# Designing a minibinder against the DNA-binding protein HbbU

## The starting design and how it sits

The starting design is a helical minibinder of 73 residues that rests its second and third helices against the DNA-binding protein HbbU.

Target sequence: MARKTEKLTKAQIVENISQHCDLSKKDIQFVIDSFFSEVKRALVEGKTVELRGFGTFEIRVRKGRDRARNPKTGEIVKVEDHGVAVFRPGKELKDSVWNVRM

Starting binder sequence: SEEEEIRRLREELAELRDELYSLVSGRRGRTPEERQAYFFFAAALEVIAASGNPELMRRAAALGRRLLERASS

This is the structural model for those sequences.
């Protein structure tokens, strides 16, 4: 079954959770916002965030290049070493999405 | 002190997290959607506990307690 690129918004996530637990949308919004703020803060500090049954957020350093070609302009520029935020799915998530078709 | 409050809140949040995780794995009469909500809250409490922000932590603990009370009834 092919899937189009549909978006699930934060507002839709809050609504969905509110249908399955006895908390207000305001309280659910607070928890979601606080969660993502803390994940971002941890990553900025160079920490990993391991989420049981889901996966791990971490920062990896990507090596720079002294002479990299800008694919749009053809200009040669220096690219410095830099951090890249990555997500590493855990086994359960990897298994769950194995058969998804795009 | 603020440091003592943060320590106490982390202990409380860890206990709430563990109780929520037990509902994810151990309850047979709950829908997958309810279990997903409990999973999210357990993960969120763990992350918020690491914040060291006592206002966020107090509010998260109150919500976790409320969620567990209703899940138990």
């Amino acid at each position: 079954m092919a899937r189009k690129t549909e978006k699930l918004t934060k507002a839709q996530i809050v609504e969905n959770i509110s249908q399955h637990c006895d908390l207000s949308k305001k309280d659910i919004q607070f928890v979601i916002d606080s969660f993502f703020s803390e994940v971002k803060r941890a990553l900025v500090e160079g920490k990993t965030v391991e989420l049981r049954g889901f996966g791990t957020f971490e920062i990896r350093v990507r090596k720079g290049r002294d002479r990299a070609r800008n694919p749009k302009t053809g200009e040669i520029v220096k690219v410095e070493d830099h951090g890249v935020a990555v997500f590493r799915p855990g086994k359960e998530l990897k298994d769950s999405v194995w058969n998804v078709r795009m | 002190s603020e440091e003592e409050e943060i320590r106490r809140l982390r202990e409380e949040l860890a206990e709430l997290r563990d109780e929520l995780y037990s509902l994810v794995s151990g309850r047979r009469g709950r829908t997958p959607e309810e279990r997903q909500a409990y999973f999210f809250f357990a993960a969120a409490l763990e992350v918020i506990a690491a914040s060291g922000n006592p206002e966020l932590m107090r509010r998260a603990a109150a919500l976790g307690r409320r969620l567990l009370e209703r899940a138990s009834s």

Binder helix 2 lays F40, F41, A44 and V47 across a nonpolar surface formed by target I17, L23, V31, I32 and F35. Helix 3 places L56, R59 and L63 against target F30, while its R66 and R70 form salt bridges with target D27 and D22, respectively. Off to one side, binder Y21 and F39 lean on target R52.

All structures and outcomes here are computer predictions, and none has been measured. Each trial makes one or more replacements in the binder and is compared with the baseline, the best design up to that point.

## Along helices 2 and 3

Trial 1 makes the replacement L63->R in helix 3, where the leucine lies against target D27 and F30. Predicted binding is sharply reduced, and the variant has no reliable pose. Although arginine could in principle pair with the aspartate, the likely problem is that it puts a charge where the aromatic ring needs a nonpolar neighbor.

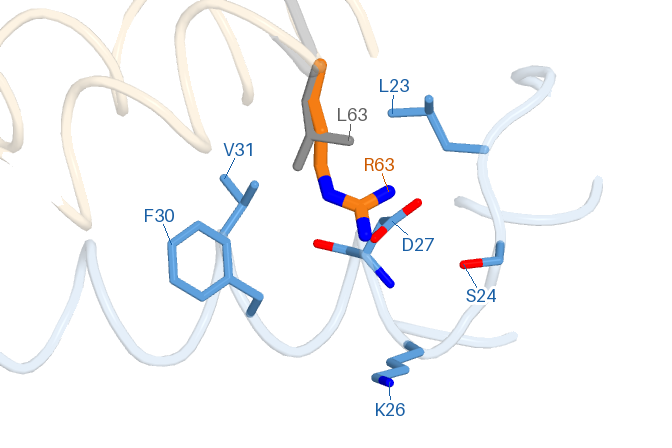
L63->R is laid onto the earlier design's pose near target D27, F30 and V31, with the old side chain gray, the new one orange and target residues blue. Only one of the repeated predictions is pictured each time, with dashes for its possible hydrogen bonds; the text goes by what most predictions agree on, which may be fewer bonds.

Trial 2 combines F40->Y/F41->I/L67->W. Binder F40 contacts target I17, V31 and I32, F41 contacts target L23 and V31, and L67 only grazes target C21. The variant underperforms badly in silico, with no dependable placement on the target. A buried hydroxyl, a lost ring or an oversized tryptophan could each be responsible.

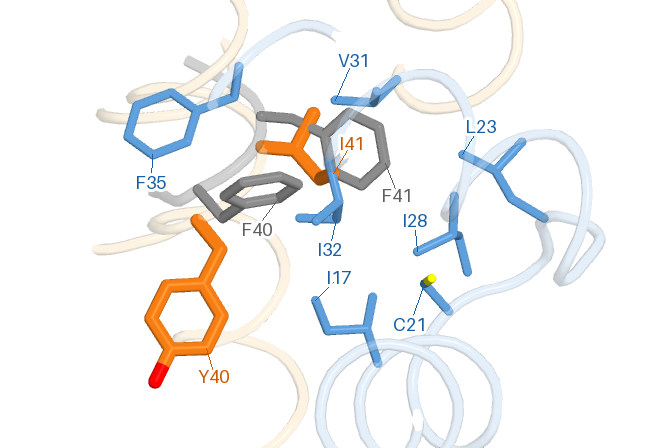
F40->Y and F41->I are shown among target I17, L23, V31, I32 and F35.

Trial 3 tests R70->Y. The arginine packs against target D22, forms a salt bridge with it and hydrogen-bonds to its backbone. Predicted binding is essentially unchanged, so the baseline stays. Tyrosine rests on target C21 and D22, while binder R66 takes over the backbone bond and R59 pairs with target D27. Neighbors apparently can compensate at this edge.

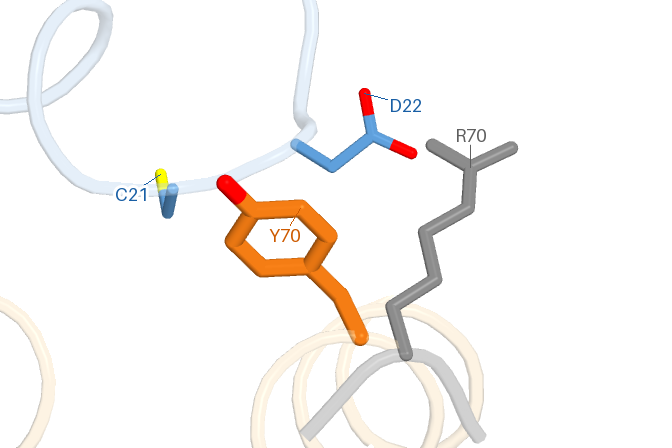
R70->Y is shown beside target C21 and D22.

In trial 4, A50->G removes a methyl group from a helix 2 position with no lasting target contact. The replacement is predicted to improve binding and enters the baseline. Glycine makes no steady contact either, so the contacts offer no explanation.

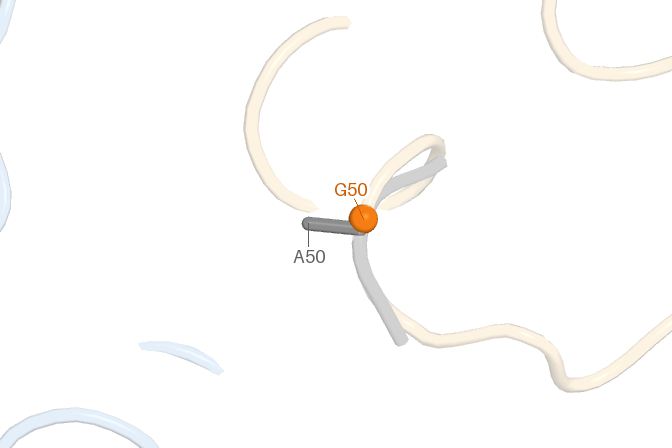
A50->G is shown with no target residue close enough to draw.

Trial 5 pairs F41->I/L56->Y. In the baseline, F41 spans target L23 and V31, and L56 touches target F30 and E38. The pair is predicted to diminish binding greatly. Isoleucine keeps L23 but loses V31, and tyrosine keeps only F30. Binder A37 and Y38 pick up contacts around target C21, while F39 leaves target G53. A shorter side chain at 41 may underfill the nonpolar patch, though the tyrosine could also contribute.

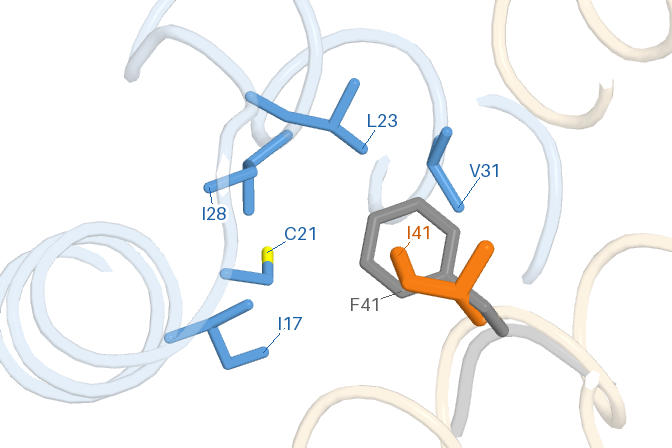
F41->I is shown near target I17, L23, I28 and V31.

## The side facing target R52

Trial 6, Y21->F, takes the hydroxyl off a helix 1 ring that leans on target R52. The replacement is predicted to be harmless but brings no clear gain, and it is not kept. Phenylalanine makes the same contact, suggesting that the hydroxyl adds little.

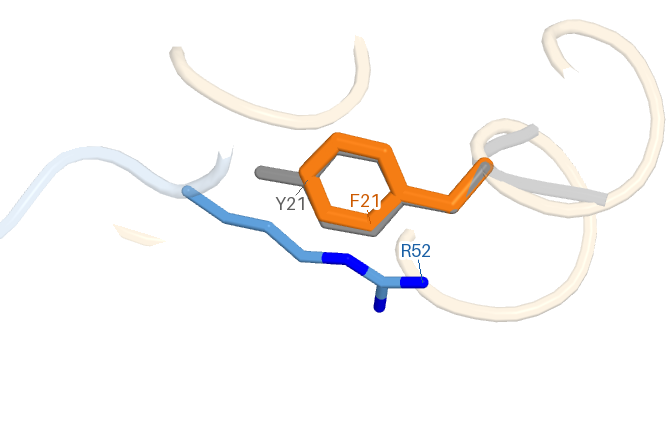
Y21->F is shown next to target R52.

Trial 7 introduces A43->E/R70->K. The alanine scarcely reaches target F35, and the arginine forms a salt bridge with target D22. Predicted binding is strongly reduced. Glutamate packs against target R52 without forming a salt bridge, and lysine trades its predecessor's salt bridge for a bond to the backbone of target D22. Binder F39 and L56 lose touch with target G53 and E38, respectively. One plausible cost is an unpaired negative charge beside a nonpolar surface.

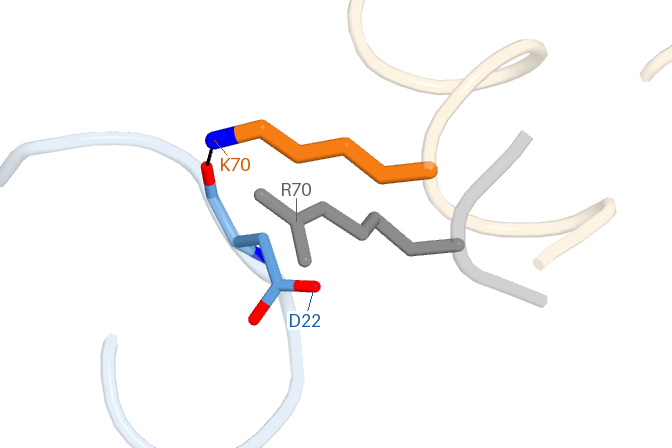
R70->K is shown alongside target D22.

Trial 8 makes Y21->F/G26->N/A43->N. Binder Y21 rests on target R52, G26 sits in a loop without steady target contact, and A43 just brushes target F35. This variant outperforms the baseline in silico, and all three replacements are carried forward. F21 retains its contact and N26 gains none. N43 packs against target L51 and hydrogen-bonds to the backbone of R52, which makes it the leading candidate for the gain.

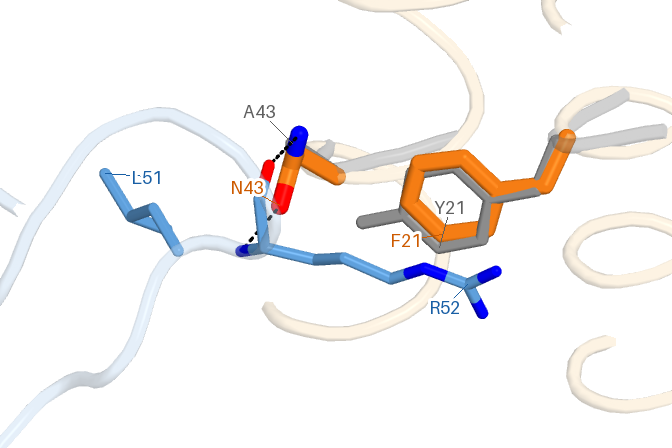
A43->N and Y21->F are shown with target L51 and R52.

Trial 9 applies N43->A alone, removing the amide that meets target L51 and the R52 backbone. The reversal is predicted to impair binding, so N43 stays. Alanine again makes only glancing contact with target F35. This isolates a contribution from asparagine, probably because its short, neutral side chain suits a backbone hydrogen bond at this distance.

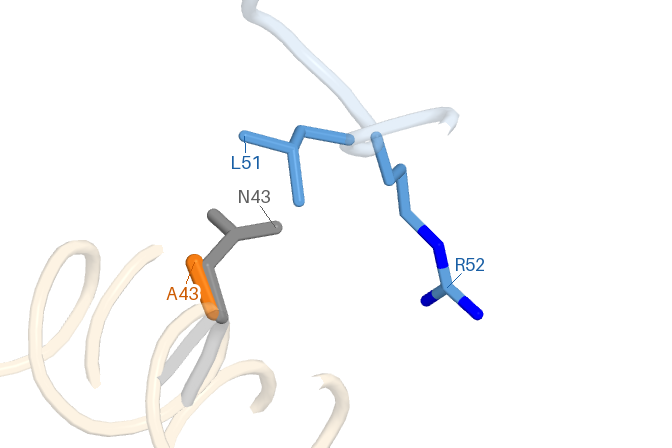
N43->A is shown near target L51 and R52.

## The periphery and helix 3

Trial 10 tests S22->A at a helix 1 position that has no steady contact with HbbU. Predicted binding holds level, and the baseline keeps serine. Alanine does not engage the target either, which probably explains the indifference.

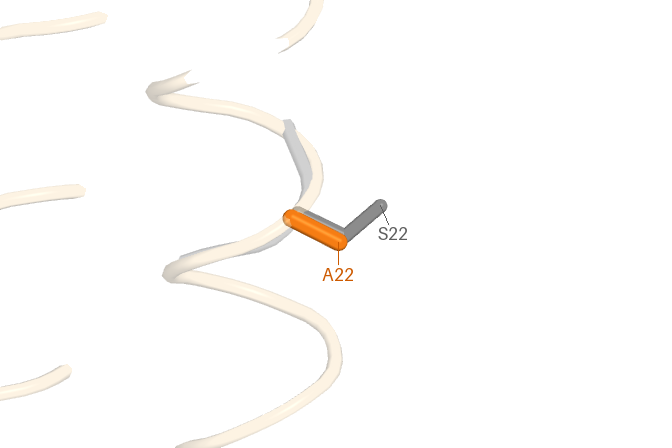
S22->A is shown with no target residue near enough to appear.

In trial 11, R28->E reverses the charge of a binder loop residue with no regular target partner. The replacement is predicted to be harmless and is not adopted. Glutamate also stays clear of the target, although binder S51 gains a backbone hydrogen bond to target R41. Charge in this spot seems to matter little.

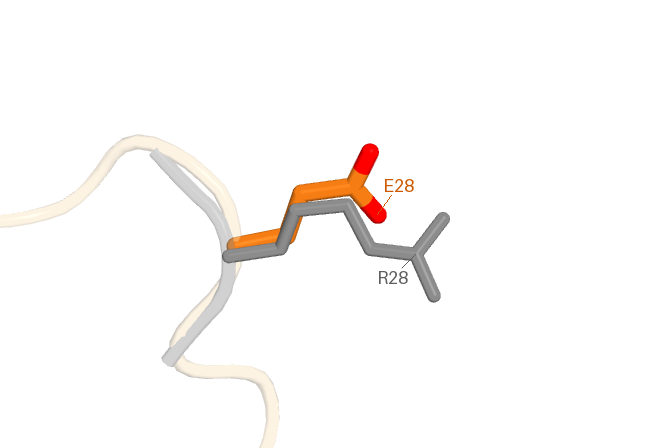
R28->E is shown without any target residue in drawing range.

Trial 12 makes R70->K by itself, replacing the arginine that pairs with target D22. Predicted binding is about the same, and arginine remains. Lysine still packs against D22 but forms no salt bridge, so that bridge again looks dispensable. This points to A43->E as the likelier liability in trial 7, though the baseline has since changed.

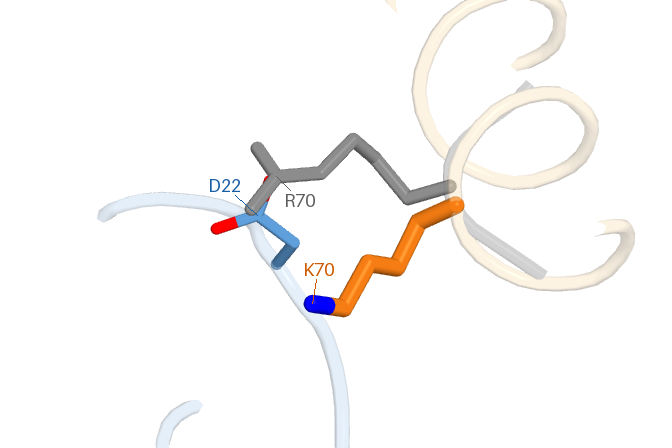
R70->K is shown against target D22.

Trial 13 combines N43->Q/L56->Y/R66->H. N43 engages target L51 and the R52 backbone, L56 touches target F30 and E38, and R66 lies on target L23 while pairing with D27. The combination is predicted to be very harmful. Glutamine preserves the backbone bond and adds packing on R52. Tyrosine loses E38, and histidine gives up both of arginine's partners for a bond to the backbone of target D22. The losses along helix 3 are a plausible cause, but the longer amide cannot be cleared.

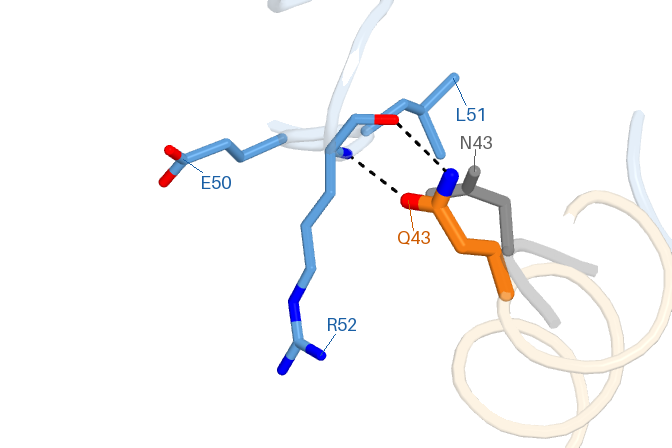
N43->Q is shown beside target E50, L51 and R52.

Trial 14 brings together A44->K/L63->Q. The alanine sits against target F35, and the leucine against target D27 and F30. Predicted binding drops steeply, and no trustworthy pose emerges. Both replacements push polar groups toward aromatic rings, and lysine also needs far more room than alanine. Either might disrupt the fit.

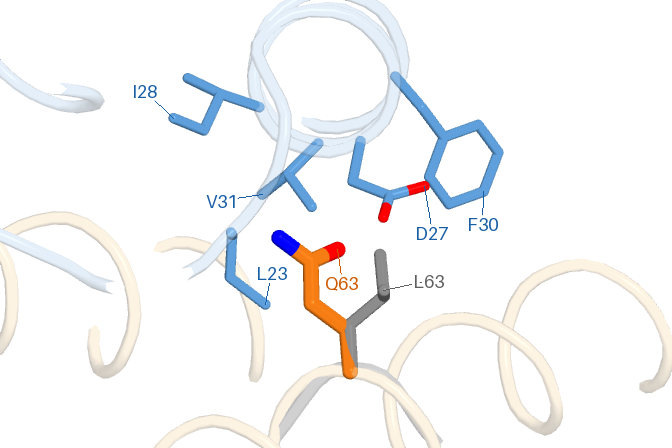
L63->Q is laid onto the earlier design's pose near target D27, F30 and V31.

## Around target I17, C21 and L23

Trial 15 makes E33->P/L67->V, where the glutamate touches target H20 and the leucine now touches target C21. Predicted binding is unchanged, and neither replacement is retained. Proline keeps the H20 contact, and valine meets target L23 instead of C21. Binder F40 and F41 also reach target I17. Proline is often tolerated near the start of a helix, which may explain why it fits here.

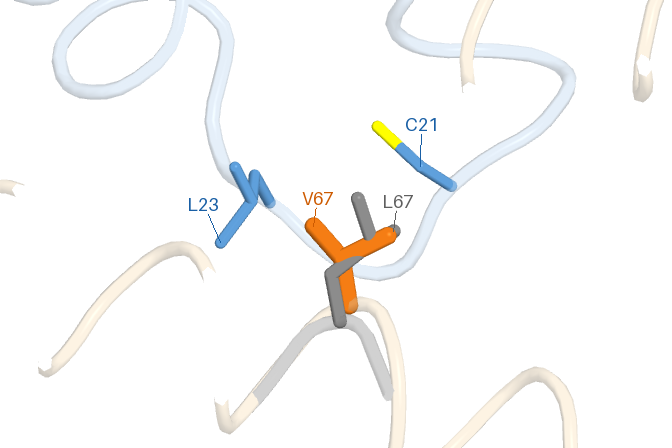
L67->V is shown near target C21 and L23.

Trial 16 is the single replacement F41->V, at the ring that bridges target L23 and V31. It is predicted to diminish binding severely. Valine hardly reaches L23 and loses V31, and binder R66 also comes off L23. Added contacts from binder A37, F40 and S51 do not compensate. Together with both isoleucine variants, this suggests that a short, branched side chain cannot fill the space the ring occupies.

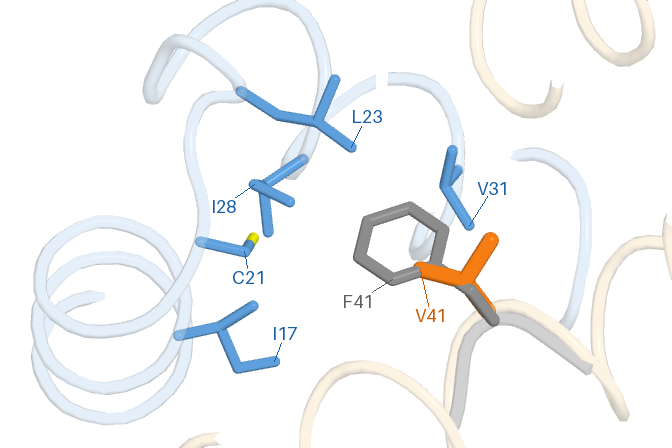
F41->V is shown among target I17, L23, I28 and V31.

Trial 17 tests E34->R/L63->F. E34 rests on target H20, and L63 on target D27 and F30. The variant performs on a par with the baseline in silico and is set aside. Arginine hydrogen-bonds to the H20 backbone, while phenylalanine leaves F30 and spreads over target L23, D27, I28 and V31. Binder F40 loses V31, and F41 shifts from L23 toward I17 and I28. The new ring seems to redistribute the packing. Unlike the variants with arginine or glutamine at 63, this one keeps the site nonpolar.

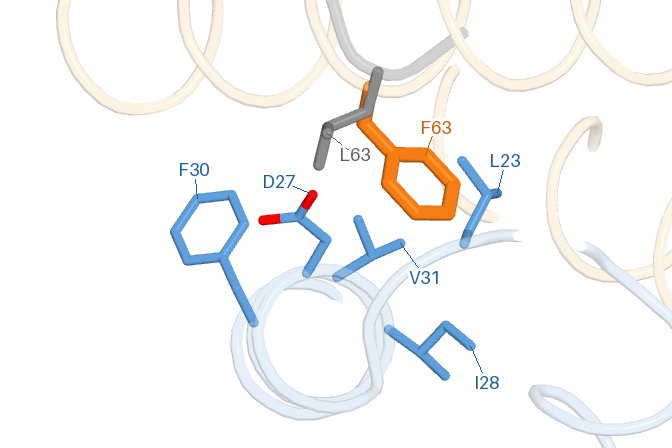
L63->F is shown among target L23, D27, I28, F30 and V31.

Trial 18 makes A37->V/F39->S in helix 2. A37 only skims target I17 and C21, whereas F39 lies against target R52 and G53. The pair is predicted to boost binding and becomes part of the baseline. Valine packs properly against I17 and C21, serine retains just a trace of the R52 contact, and binder E34 leaves target H20. Filling a small nonpolar gap is an attractive explanation, but removing the ring may help too, and neither replacement is tested alone.

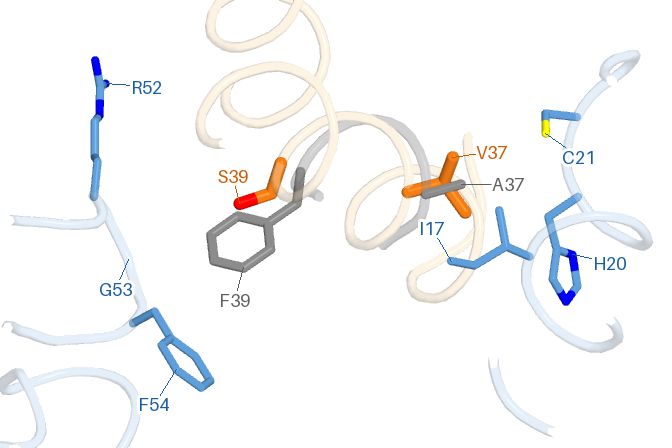
A37->V and F39->S are shown with target I17, C21, R52 and G53.

Trial 19 pairs V37->I/A44->D. The valine contacts target I17 and C21, and the alanine contacts target F35. The variant underperforms by a wide margin in silico. Isoleucine exchanges C21 for target H20, and aspartate presses against target V31 and F35. Binder I48 and L67 lose their contacts with target S34 and C21, respectively. Burying a carboxylate is the likelier cost, in keeping with the lysine variant at 44, although isoleucine may also fit less well.

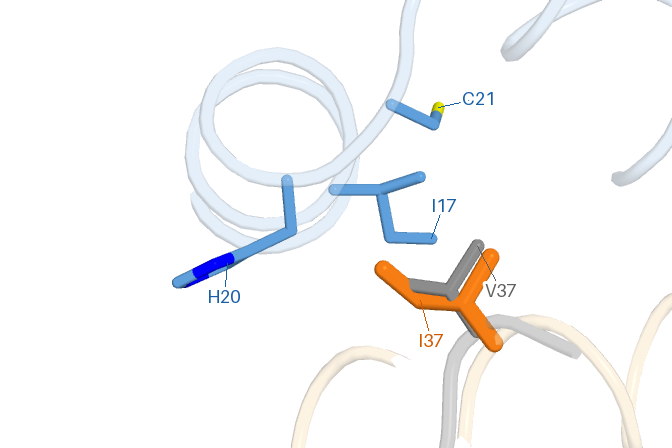
V37->I is shown near target I17, H20 and C21.

## The whole interface

The best design is the one from trial 18, which carries Y21->F/G26->N/A37->V/F39->S/A43->N/A50->G. Its interface is modelled with confidence, and its predicted binding is far better than that of the starting design.

Final binder sequence: SEEEEIRRLREELAELRDELFSLVSNRRGRTPEERQVYSFFANALEVIAGSGNPELMRRAAALGRRLLERASS

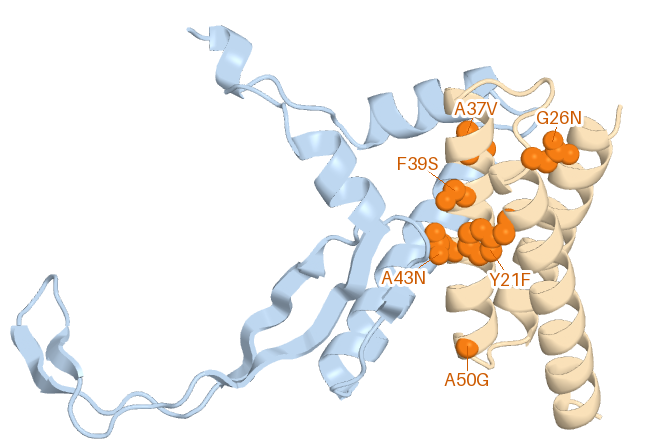
The whole final complex is shown with the target pale blue, the binder pale orange and the side chains that differ from the start as orange spheres.

The predictions favor a nonpolar center on binder helix 2. Phenylalanine at 41, covering target L23 and V31, has the most direct support. Beside it, F40 covers target V31, I32 and F35, and the small A44 fits against target F35. Valine at 37, against target I17 and C21, is favored in combination with serine at 39. On helix 3, position 63 appears to need a nonpolar side chain, either leucine against target F30 or phenylalanine reaching toward target L23 and V31.

The best-supported polar contact is asparagine at 43, which bonds to the backbone of target R52. The salt bridge from binder position 70 looks optional, and positions 21, 22 and 28 accept the replacements tried. Glycine is favored at 50 for reasons the contacts do not reveal.

The predictions argue against shrinking binder position 41 to a branched side chain or putting arginine at 63. With less certainty, because these replacements come only in combinations, they also disfavor a charge at 44, glutamate at 43, glutamine at 63 and tyrosine at 56.